The starting design is an antibody Fv with no well-defined position on its target, an Rrf2 family transcriptional regulator from Planctomycetia. All structures and binding outcomes here are computed predictions, not measurements.

Target sequence: MTPYGKTAQTAIAAISRLAEMYDPVKRVKLNSAEIAENRKMPQPVVAKVLTILSQAGLVNGSPGPGGGYWLARNPEMVTLYDVVSLFERQEENVSCPFGPHYCGTGPHCPMHFDLLKVREQMISFLRGCSLARFVGWKPGQPATDSHSTRQLPILPMI

Starting design: VH: EVQLLESGGGLVQPGGSLRLSCAASGFDFRSSEMGWVRQAPGKGLEWVSSISGSGLRIYYADSVKGRFTISRDNSKNTLYLQMNSLRAEDTAVYYCAKITYLGGGPQFDYWGQGTLVTVSS VL: DIQMTQSPSSLSASVGDRVTITCRASQYIELSLNWYQQKPGKAPKLLIYSLDNLQSGVPSRFSGSGSGTDFTLTISSLQPEDFATYYCQQTKNDIYTFGQGTKVEIK

Modelled complex:
Amino acid sequence: MTPYGKTAQTAIAAISRLAEMYDPVKRVKLNSAEIAENRKMPQPVVAKVLTILSQAGLVNGSPGPGGGYWLARNPEMVTLYDVVSLFERQEENVSCPFGPHYCGTGPHCPMHFDLLKVREQMISFLRGCSLARFVGWKPGQPATDSHSTRQLPILPMI
Amino acid sequence: EVQLLESGGGLVQPGGSLRLSCAASGFDFRSSEMGWVRQAPGKGLEWVSSISGSGLRIYYADSVKGRFTISRDNSKNTLYLQMNSLRAEDTAVYYCAKITYLGGGPQFDYWGQGTLVTVSS
Amino acid sequence: DIQMTQSPSSLSASVGDRVTITCRASQYIELSLNWYQQKPGKAPKLLIYSLDNLQSGVPSRFSGSGSGTDFTLTISSLQPEDFATYYCQQTKNDIYTFGQGTKVEIK
Repeated sequence: MTPYGKTAQTAIAAISRLAEMYDPVKRVKLNSAEIAENRKMPQPVVAKVLTILSQAGLVNGSPGPGGGYWLARNPEMVTLYDVVSLFERQEENVSCPFGPHYCGTGPHCPMHFDLLKVREQMISFLRGCSLARFVGWKPGQPATDSHSTRQLPILPMI
Repeated sequence: EVQLLESGGGLVQPGGSLRLSCAASGFDFRSSEMGWVRQAPGKGLEWVSSISGSGLRIYYADSVKGRFTISRDNSKNTLYLQMNSLRAEDTAVYYCAKITYLGGGPQFDYWGQGTLVTVSS
Repeated sequence: DIQMTQSPSSLSASVGDRVTITCRASQYIELSLNWYQQKPGKAPKLLIYSLDNLQSGVPSRFSGSGSGTDFTLTISSLQPEDFATYYCQQTKNDIYTFGQGTKVEIK
């Protein structure tokens, strides 16, 4: 269970692709079609999240032939939470196993506080995981422990 | 060891401006959220502002919104608070604090010693 | 905005007493409550975060409890070093509101 919806998942997929191609010297630009093809996602949805990311100052874009997107900030400075928070209200993501009408209007289920603590740990992961984890990453390459987190990145599978 | 050292406090007239600095060491400043908390003499704690490591997420208390600007220079490991249009009620000790999410929800786990700002005619 | 109301504003107690301090939020904040201790002339010190998690190095005589809007800090057996002012802080929605404080004094 992730603490964010499909739009935030798409945003993570798109910006992490830009982070994979990040080069501080040679600016690598990717358009929405290239990102969508790589991530196996619909181009219109990728384009929409890239616009939002650009408006938030996380990516830059240039129009016209040879245009595309690139990271606006050093990937070490940008967390997954910085991305997710553009699309989600985090305090509303707790899911009750008995449904919202049970915990929302009646006594808390037996797992209510345990689920809140799990949500807190998931958000802590997002805040502690920078885009630097994606720099130079390639499929099939083992995850490293070099950034002091023991958790794997969460990527959209849809 | 985490260290936070505030500076830039002093006496200033109403309507004046002052810039506070907080020098940070002993942790990865670039990835850490930071905040300012103030305490008027003989009064309780009041949160003022916070900023994410990237600077993308910035929040202000209603009492300072529009007059104060939080910023950071990650190359110098320094947090700033630009205070404009100062009022007598802004008189306080201003603390710099580190905000962590390690182990759960947000925690102001390390604090500086504070710097005194006095707004008086 | 979420308002935090502490009670009492001050109390007097003897070494060995059980002390309770309450904090009420103006709206539901779930687990999003911290407790801090402040001694005169010193910066605040984090005691408890996210309702009931003890910060490293904090004695086990400190505990937090409550839910939703009503919260309690308990000191099971007051020690001489516990005479201080205590603050609750709500942390919901990245807006961090403190209660007005509770001063614990020697009787």

Residues are numbered sequentially along each chain, not by an antibody scheme. Binder residues carry VH or VL, and residues without a chain label belong to the target.

## Mutant 1: VH R57Y

What happens when VH R57Y trades a positive charge in CDR-H2 for an aromatic ring?

Prediction: The modelled interaction gets weaker. Neither design settles into a reliable pose, so contacts cannot say why. The starting design remains the running best.

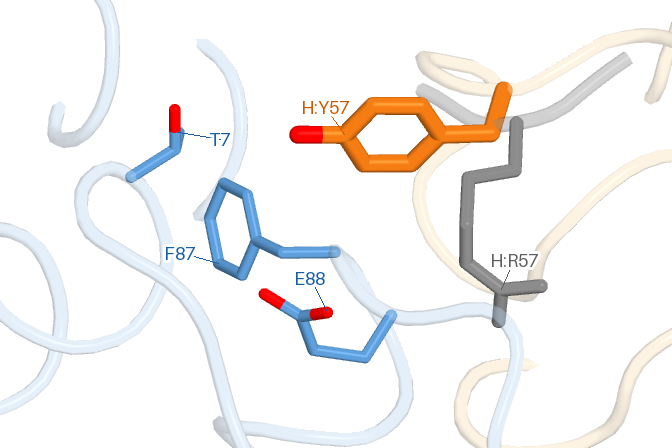
VH R57Y near target T7, F87 and E88, with the old binder laid onto the new pose (old side chain gray, new one orange, target residues blue). Here and below, any dashes link polar atoms that lie close in one sampled model; only those that persist from model to model count as bonds in the text.

## Mutant 2: VH L56E

Next door, how does VH L56E fare, with an acid in place of leucine?

Prediction: It is expected to reduce affinity and is dropped. The pose is still too uncertain to offer an explanation.

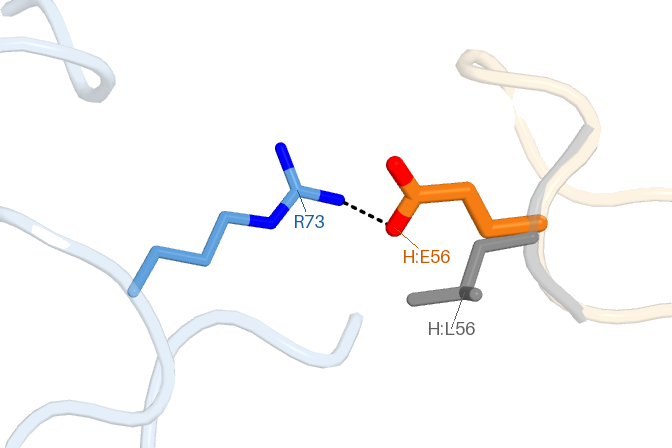
VH L56E near target R73, with the old binder laid onto the new pose.

## Mutant 3: VH L56F

What if VH L56F puts phenylalanine there instead?

Prediction: The modelled interaction gets stronger, making this the running best. A defined pose appears, with the ring resting against target L58, R73 and D82. Since phenylalanine outperforms leucine and glutamate trails both, this site probably rewards a broad nonpolar surface, which can cover even the carbon stems of charged residues.

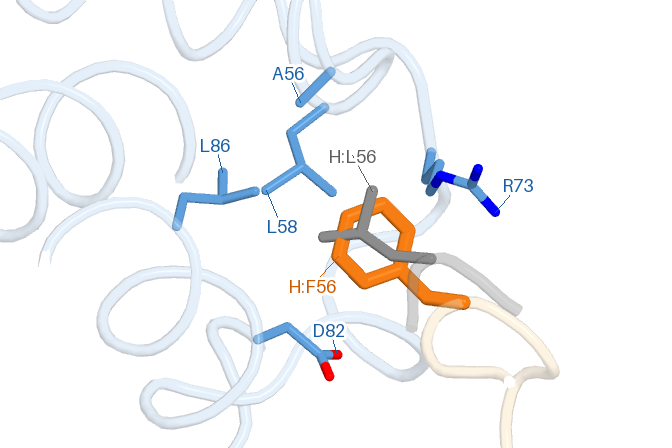
VH L56F with target A56, L58, R73, D82 and L86.

## Mutant 4: VH S54R

How does CDR-H2 respond to the long, charged side chain of VH S54R?

Prediction: Affinity is expected to fall sharply, so serine stays. It lies against target M77 and hydrogen-bonds to that residue's backbone, whereas the mutant has no dependable pose. Arginine may be too large for such a close approach.

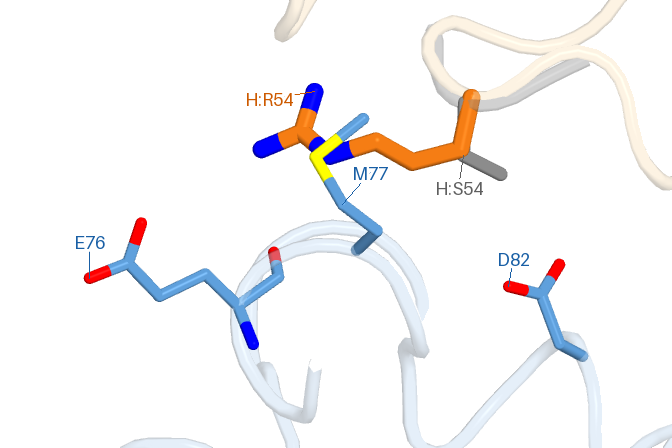
VH S54R laid onto the earlier design's pose, with target E76, M77 and D82.

## Mutant 5: VL S32K

What does a positive charge in CDR-L1 do, introduced by VL S32K?

Prediction: Modelled affinity is about the same, and the mutation is not kept. Serine only grazes target E120, while lysine forms a salt bridge with it. However, lysine also sits near positive R119, VL E30 comes close to negative E120, and VL S50 loses its hydrogen bond to E120. These effects plausibly cancel.

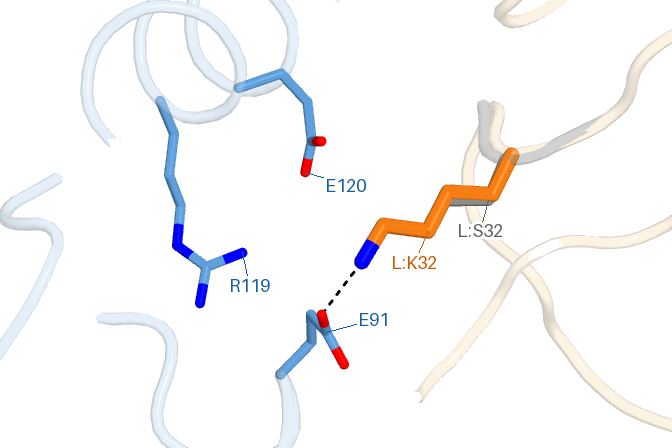
VL S32K with target E91, R119 and E120.

## Mutant 6: VH R57S/Y101F/G104Y and VL K92R

What follows when VH R57S/Y101F/G104Y and VL K92R alter CDR-H2, CDR-H3 and CDR-L3 together?

Prediction: The modelled interaction gets much weaker, and all four are discarded. In the running best, VH R57 forms a salt bridge with target D82, and VH Y101 hydrogen-bonds to R127. VH G104 skims E120, Q121 and S124, while VL K92 has no lasting contact. The mutant loses its defined pose. The missing charge, missing hydroxyl or added bulk could each be responsible.

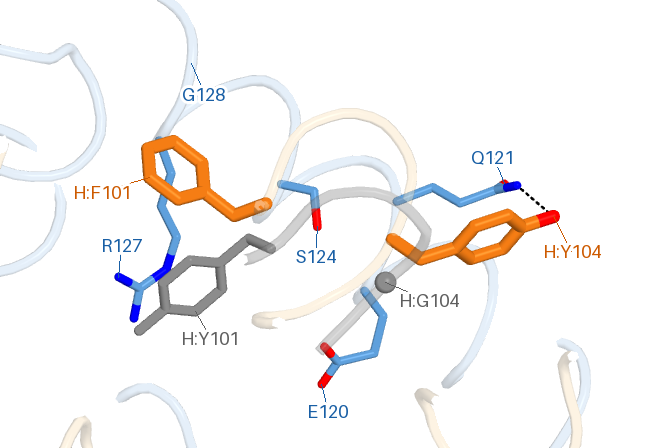
VH Y101F/G104Y with target E120, Q121, S124, R127 and G128.

## Mutant 7: VL L31N

Does it matter if VL L31N makes a CDR-L1 side chain polar at a similar size?

Prediction: This is expected to reduce affinity greatly, so the running best stands. Leucine nestles against target F113, L116, K117 and E120, but with asparagine the binder cannot be placed reliably. That helix face seems to need a nonpolar partner.

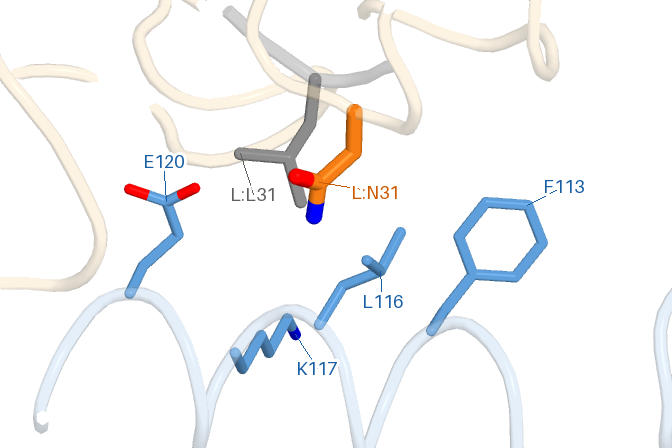
VL L31N with target F113, L116, K117 and E120.

## Mutant 8: VH G53R

What comes of VH G53R, which replaces a CDR-H2 glycine with arginine?

Prediction: The mutation is expected to enhance affinity and joins the running best. Glycine hardly reaches target M77. Arginine lies along M77 and T79 and hydrogen-bonds to the backbone of E76, so its long stem and polar tip both appear useful.

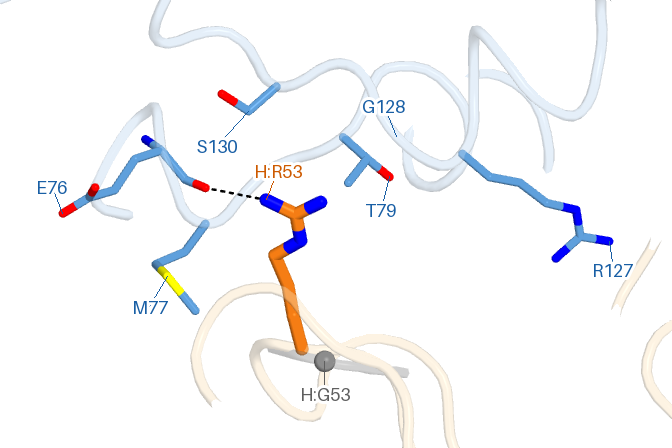
VH G53R with target E76, M77, T79, R127, G128 and S130.

## Mutant 9: VH G103P and VL L31I/S32K/N53D

How do VH G103P in CDR-H3 and VL L31I/S32K/N53D in CDR-L1 and CDR-L2 act together?

Prediction: The modelled interaction strengthens, and all four are carried forward. VL K32 and VL D53, at previously unengaged positions, form salt bridges with target E120 and K117 respectively, although the lysine is also near R119. VL I31 keeps leucine's packing on F113, L116 and K117 and adds E120.

VH P103 gives up glycine's backbone hydrogen bond to Q121. Nearby, VH L102 and the VH G105 backbone engage S124, while VL S50 trades its hydrogen bond with E120 for a backbone one with K117. Charge pairing may drive the gain, but no single mutation can be credited, and VL S32K alone made little difference earlier.

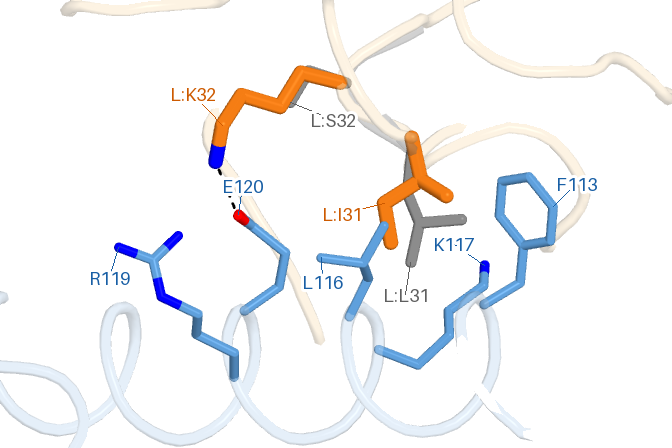
VL L31I/S32K with target F113, L116, K117, R119 and E120.

## Mutant 10: VL Y96A

What is the effect of removing a CDR-L3 ring through VL Y96A?

Prediction: Expected affinity rises, and this becomes the running best. Tyrosine only brushes target R127, and alanine makes no persistent contact. The changes lie in CDR-H3: VH P103 now packs against E120 and Q121, and the VH G104 backbone hydrogen-bonds to E120. In exchange, hydrogen bonds from VH Y101 to R127 and VH G105 to S124 disappear, as does VH L102's packing on S124. The smaller residue may let the neighboring loop resettle.

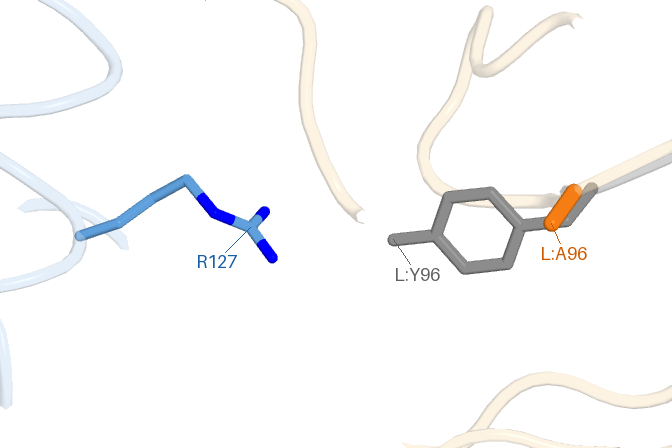
VL Y96A with target R127.

## Mutant 11: VL Y28W

Does the larger ring of VL Y28W change anything in CDR-L1?

Prediction: The modelled interaction holds about level, and tyrosine stays. Its hydrogen bond to target H112 gives way to tryptophan packing against H108, and VL K32 is no longer close to R119. The trade appears roughly even.

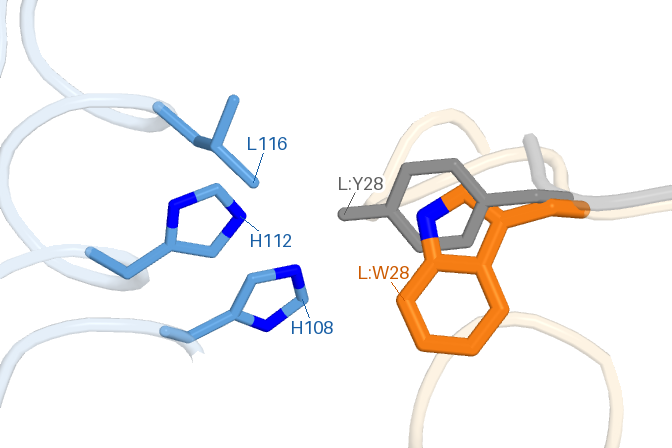
VL Y28W with target H108, H112 and L116.

## Mutant 12: VH S52H

What happens when VH S52H brings histidine into CDR-H2?

Prediction: A large loss of affinity is expected, and serine is retained. Serine scarcely meets target D82, whereas histidine packs against it and hydrogen-bonds to it. VH R57 also gains a hydrogen bond to S85. Yet VH R53 loses its hold on E76 and T79, and VH R57 leaves Y81. The added bulk seems to displace more valuable contacts than it creates.

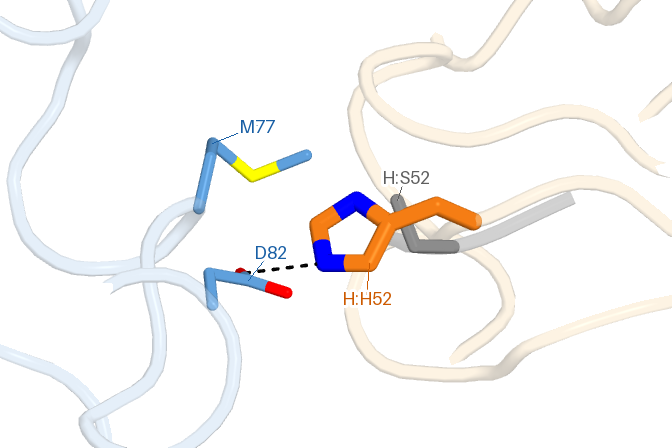
VH S52H with target M77 and D82.

## Mutant 13: VH S54R

How does VH S54R behave in the present running best?

Prediction: Again the modelled interaction gets far weaker, and the mutation is dropped. Serine here hydrogen-bonds to target R73 and the M77 backbone. Arginine touches both residues but makes neither bond, and puts its positive charge beside R73. VH R53 slips off M77 and VH F56 off R73, and new packing by VH R30 on M77 and VL S67 on F113 evidently cannot compensate. Both attempts suggest that this spot suits a small polar residue.

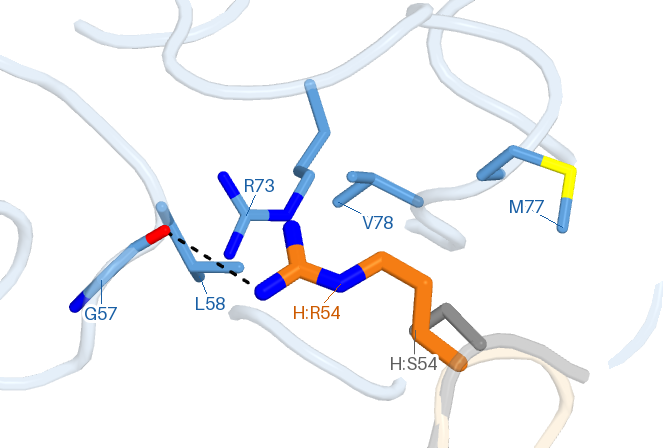
VH S54R with target G57, L58, R73, M77 and V78.

## Mutant 14: VH L102G

What if VH L102G removes a CDR-H3 side chain altogether?

Prediction: It is expected to reduce affinity, so leucine remains. Either residue makes only glancing contact with target S124, but the mutant loses the VH G104 hydrogen bond and the VL K32 packing at E120. Leucine may help by holding a loop shape that flexible glycine relaxes.

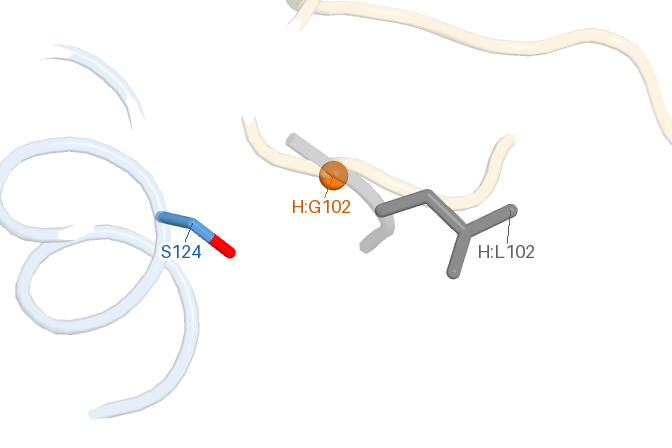
VH L102G with target S124.

## Mutant 15: VH R57H

How does histidine compare with arginine in CDR-H2, in VH R57H?

Prediction: The modelled interaction weakens greatly, and arginine is kept. Histidine still rests on target Y81, but hydrogen bonds to D82 and S85 replace the D82 salt bridge. VH G104 also loses its bond to E120, and VL D94 its packing on Y81. As tyrosine fell short here too, arginine's charge and reach probably matter, despite positive R127 nearby.

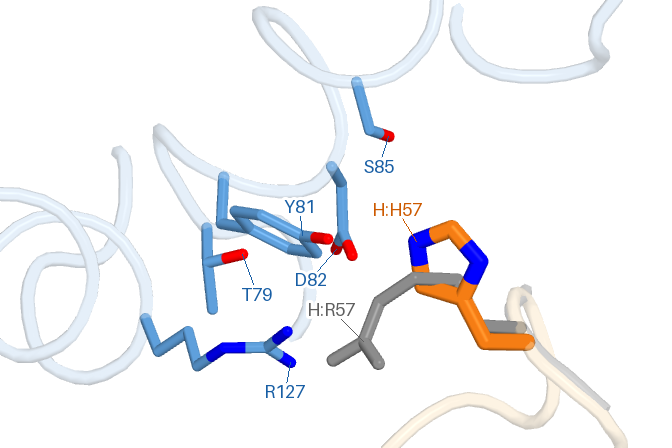
VH R57H with target T79, Y81, D82, S85 and R127.

## Mutant 16: VH R53T and VL I31F/K32P/D94L

What results from combining VH R53T in CDR-H2 with VL I31F/K32P/D94L in CDR-L1 and CDR-L3?

Prediction: The set is expected to reduce affinity severely and is not adopted. No clear pose remains. The replaced side chains all engage the target: VH R53 at E76, M77 and T79, VL I31 around F113 and L116, and VL K32 and VL D94 through salt bridges to E120 and R127 respectively. Their individual shares in the loss cannot be separated.

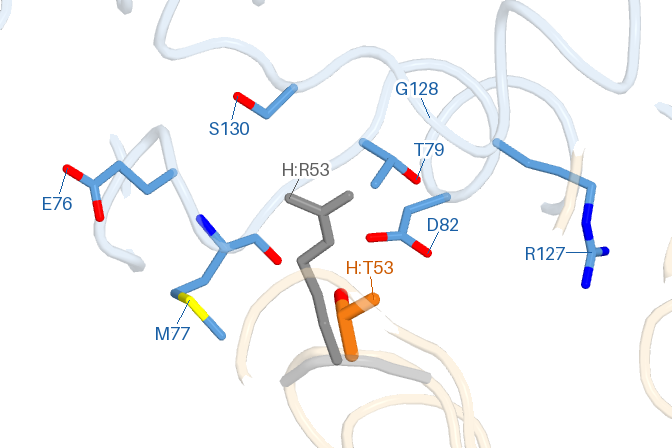
VH R53T laid onto the earlier design's pose, with target E76, M77, T79, D82, R127, G128 and S130.

## Mutant 17: VH P106M and VL Y28R/E30R/D53S

Where does VH P106M in CDR-H3 lead when joined by VL Y28R/E30R/D53S in CDR-L1 and CDR-L2?

Prediction: The modelled interaction gets weaker, leaving the running best unchanged. VH P106M gives up a faint touch on target R127, and VL Y28R loses the hydrogen bond to H112. VL E30R keeps its packing on L116 but forfeits the R119 salt bridge, while VL D53S forfeits one with K117. Backbone hydrogen bonds from VH G104 to E120 and VL S50 to K117 also vanish. A more positive VL probably suits these basic residues poorly, though no mutation is tested alone.

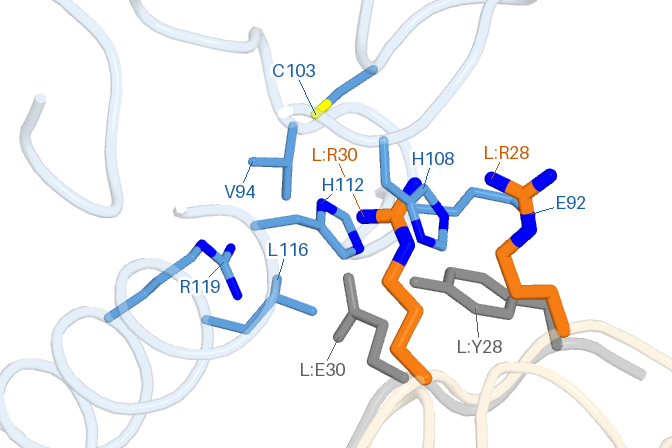
VL Y28R/E30R with target residues including H108, H112, L116 and R119.

## What the target wants

The overall best is mutant 10, carrying VH G53R/L56F/G103P and VL L31I/S32K/N53D/Y96A. It has a well-defined modelled interface and is predicted to bind far more strongly than the starting design.

Final design: VH: EVQLLESGGGLVQPGGSLRLSCAASGFDFRSSEMGWVRQAPGKGLEWVSSISRSGFRIYYADSVKGRFTISRDNSKNTLYLQMNSLRAEDTAVYYCAKITYLPGGPQFDYWGQGTLVTVSS VL: DIQMTQSPSSLSASVGDRVTITCRASQYIEIKLNWYQQKPGKAPKLLIYSLDDLQSGVPSRFSGSGSGTDFTLTISSLQPEDFATYYCQQTKNDIATFGQGTKVEIK

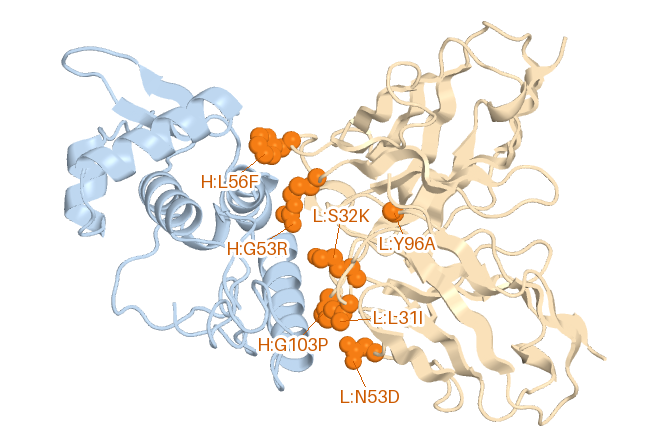
The final complex, with the target pale blue, the binder pale orange and side chains that differ from the start as orange spheres.

In CDR-H2, the predictions favor an aromatic ring at VH 56 against target A56, L58, R73, D82 and L86. They favor arginine at VH 53 to reach E76, M77 and T79, and at VH 57 to pair with D82, with small serines at VH 52 and VH 54.

Along the target helix running from H112 to G128, they favor a nonpolar side chain at VL 31, surrounded by matched charges. The best design pairs VL E30 with R119, VL K32 with E120, VL D52 and VL D53 with K117, and VL D94 and VH E33 with R127, although none of these pairs is shown to help on its own. CDR-H3 meets the same helix through VH Y101, VH P103 and VH G104, apparently aided by leucine at VH 102 and a small residue at VL 96.

The predictions argue against bulk at VH 52 or VH 54, an acid at VH 56, replacing VH R57, glycine at VH 102 and a polar residue such as asparagine at VL 31. They also suggest keeping the VL acids that face K117 and R119, and judging each new contact by what its neighbors lose.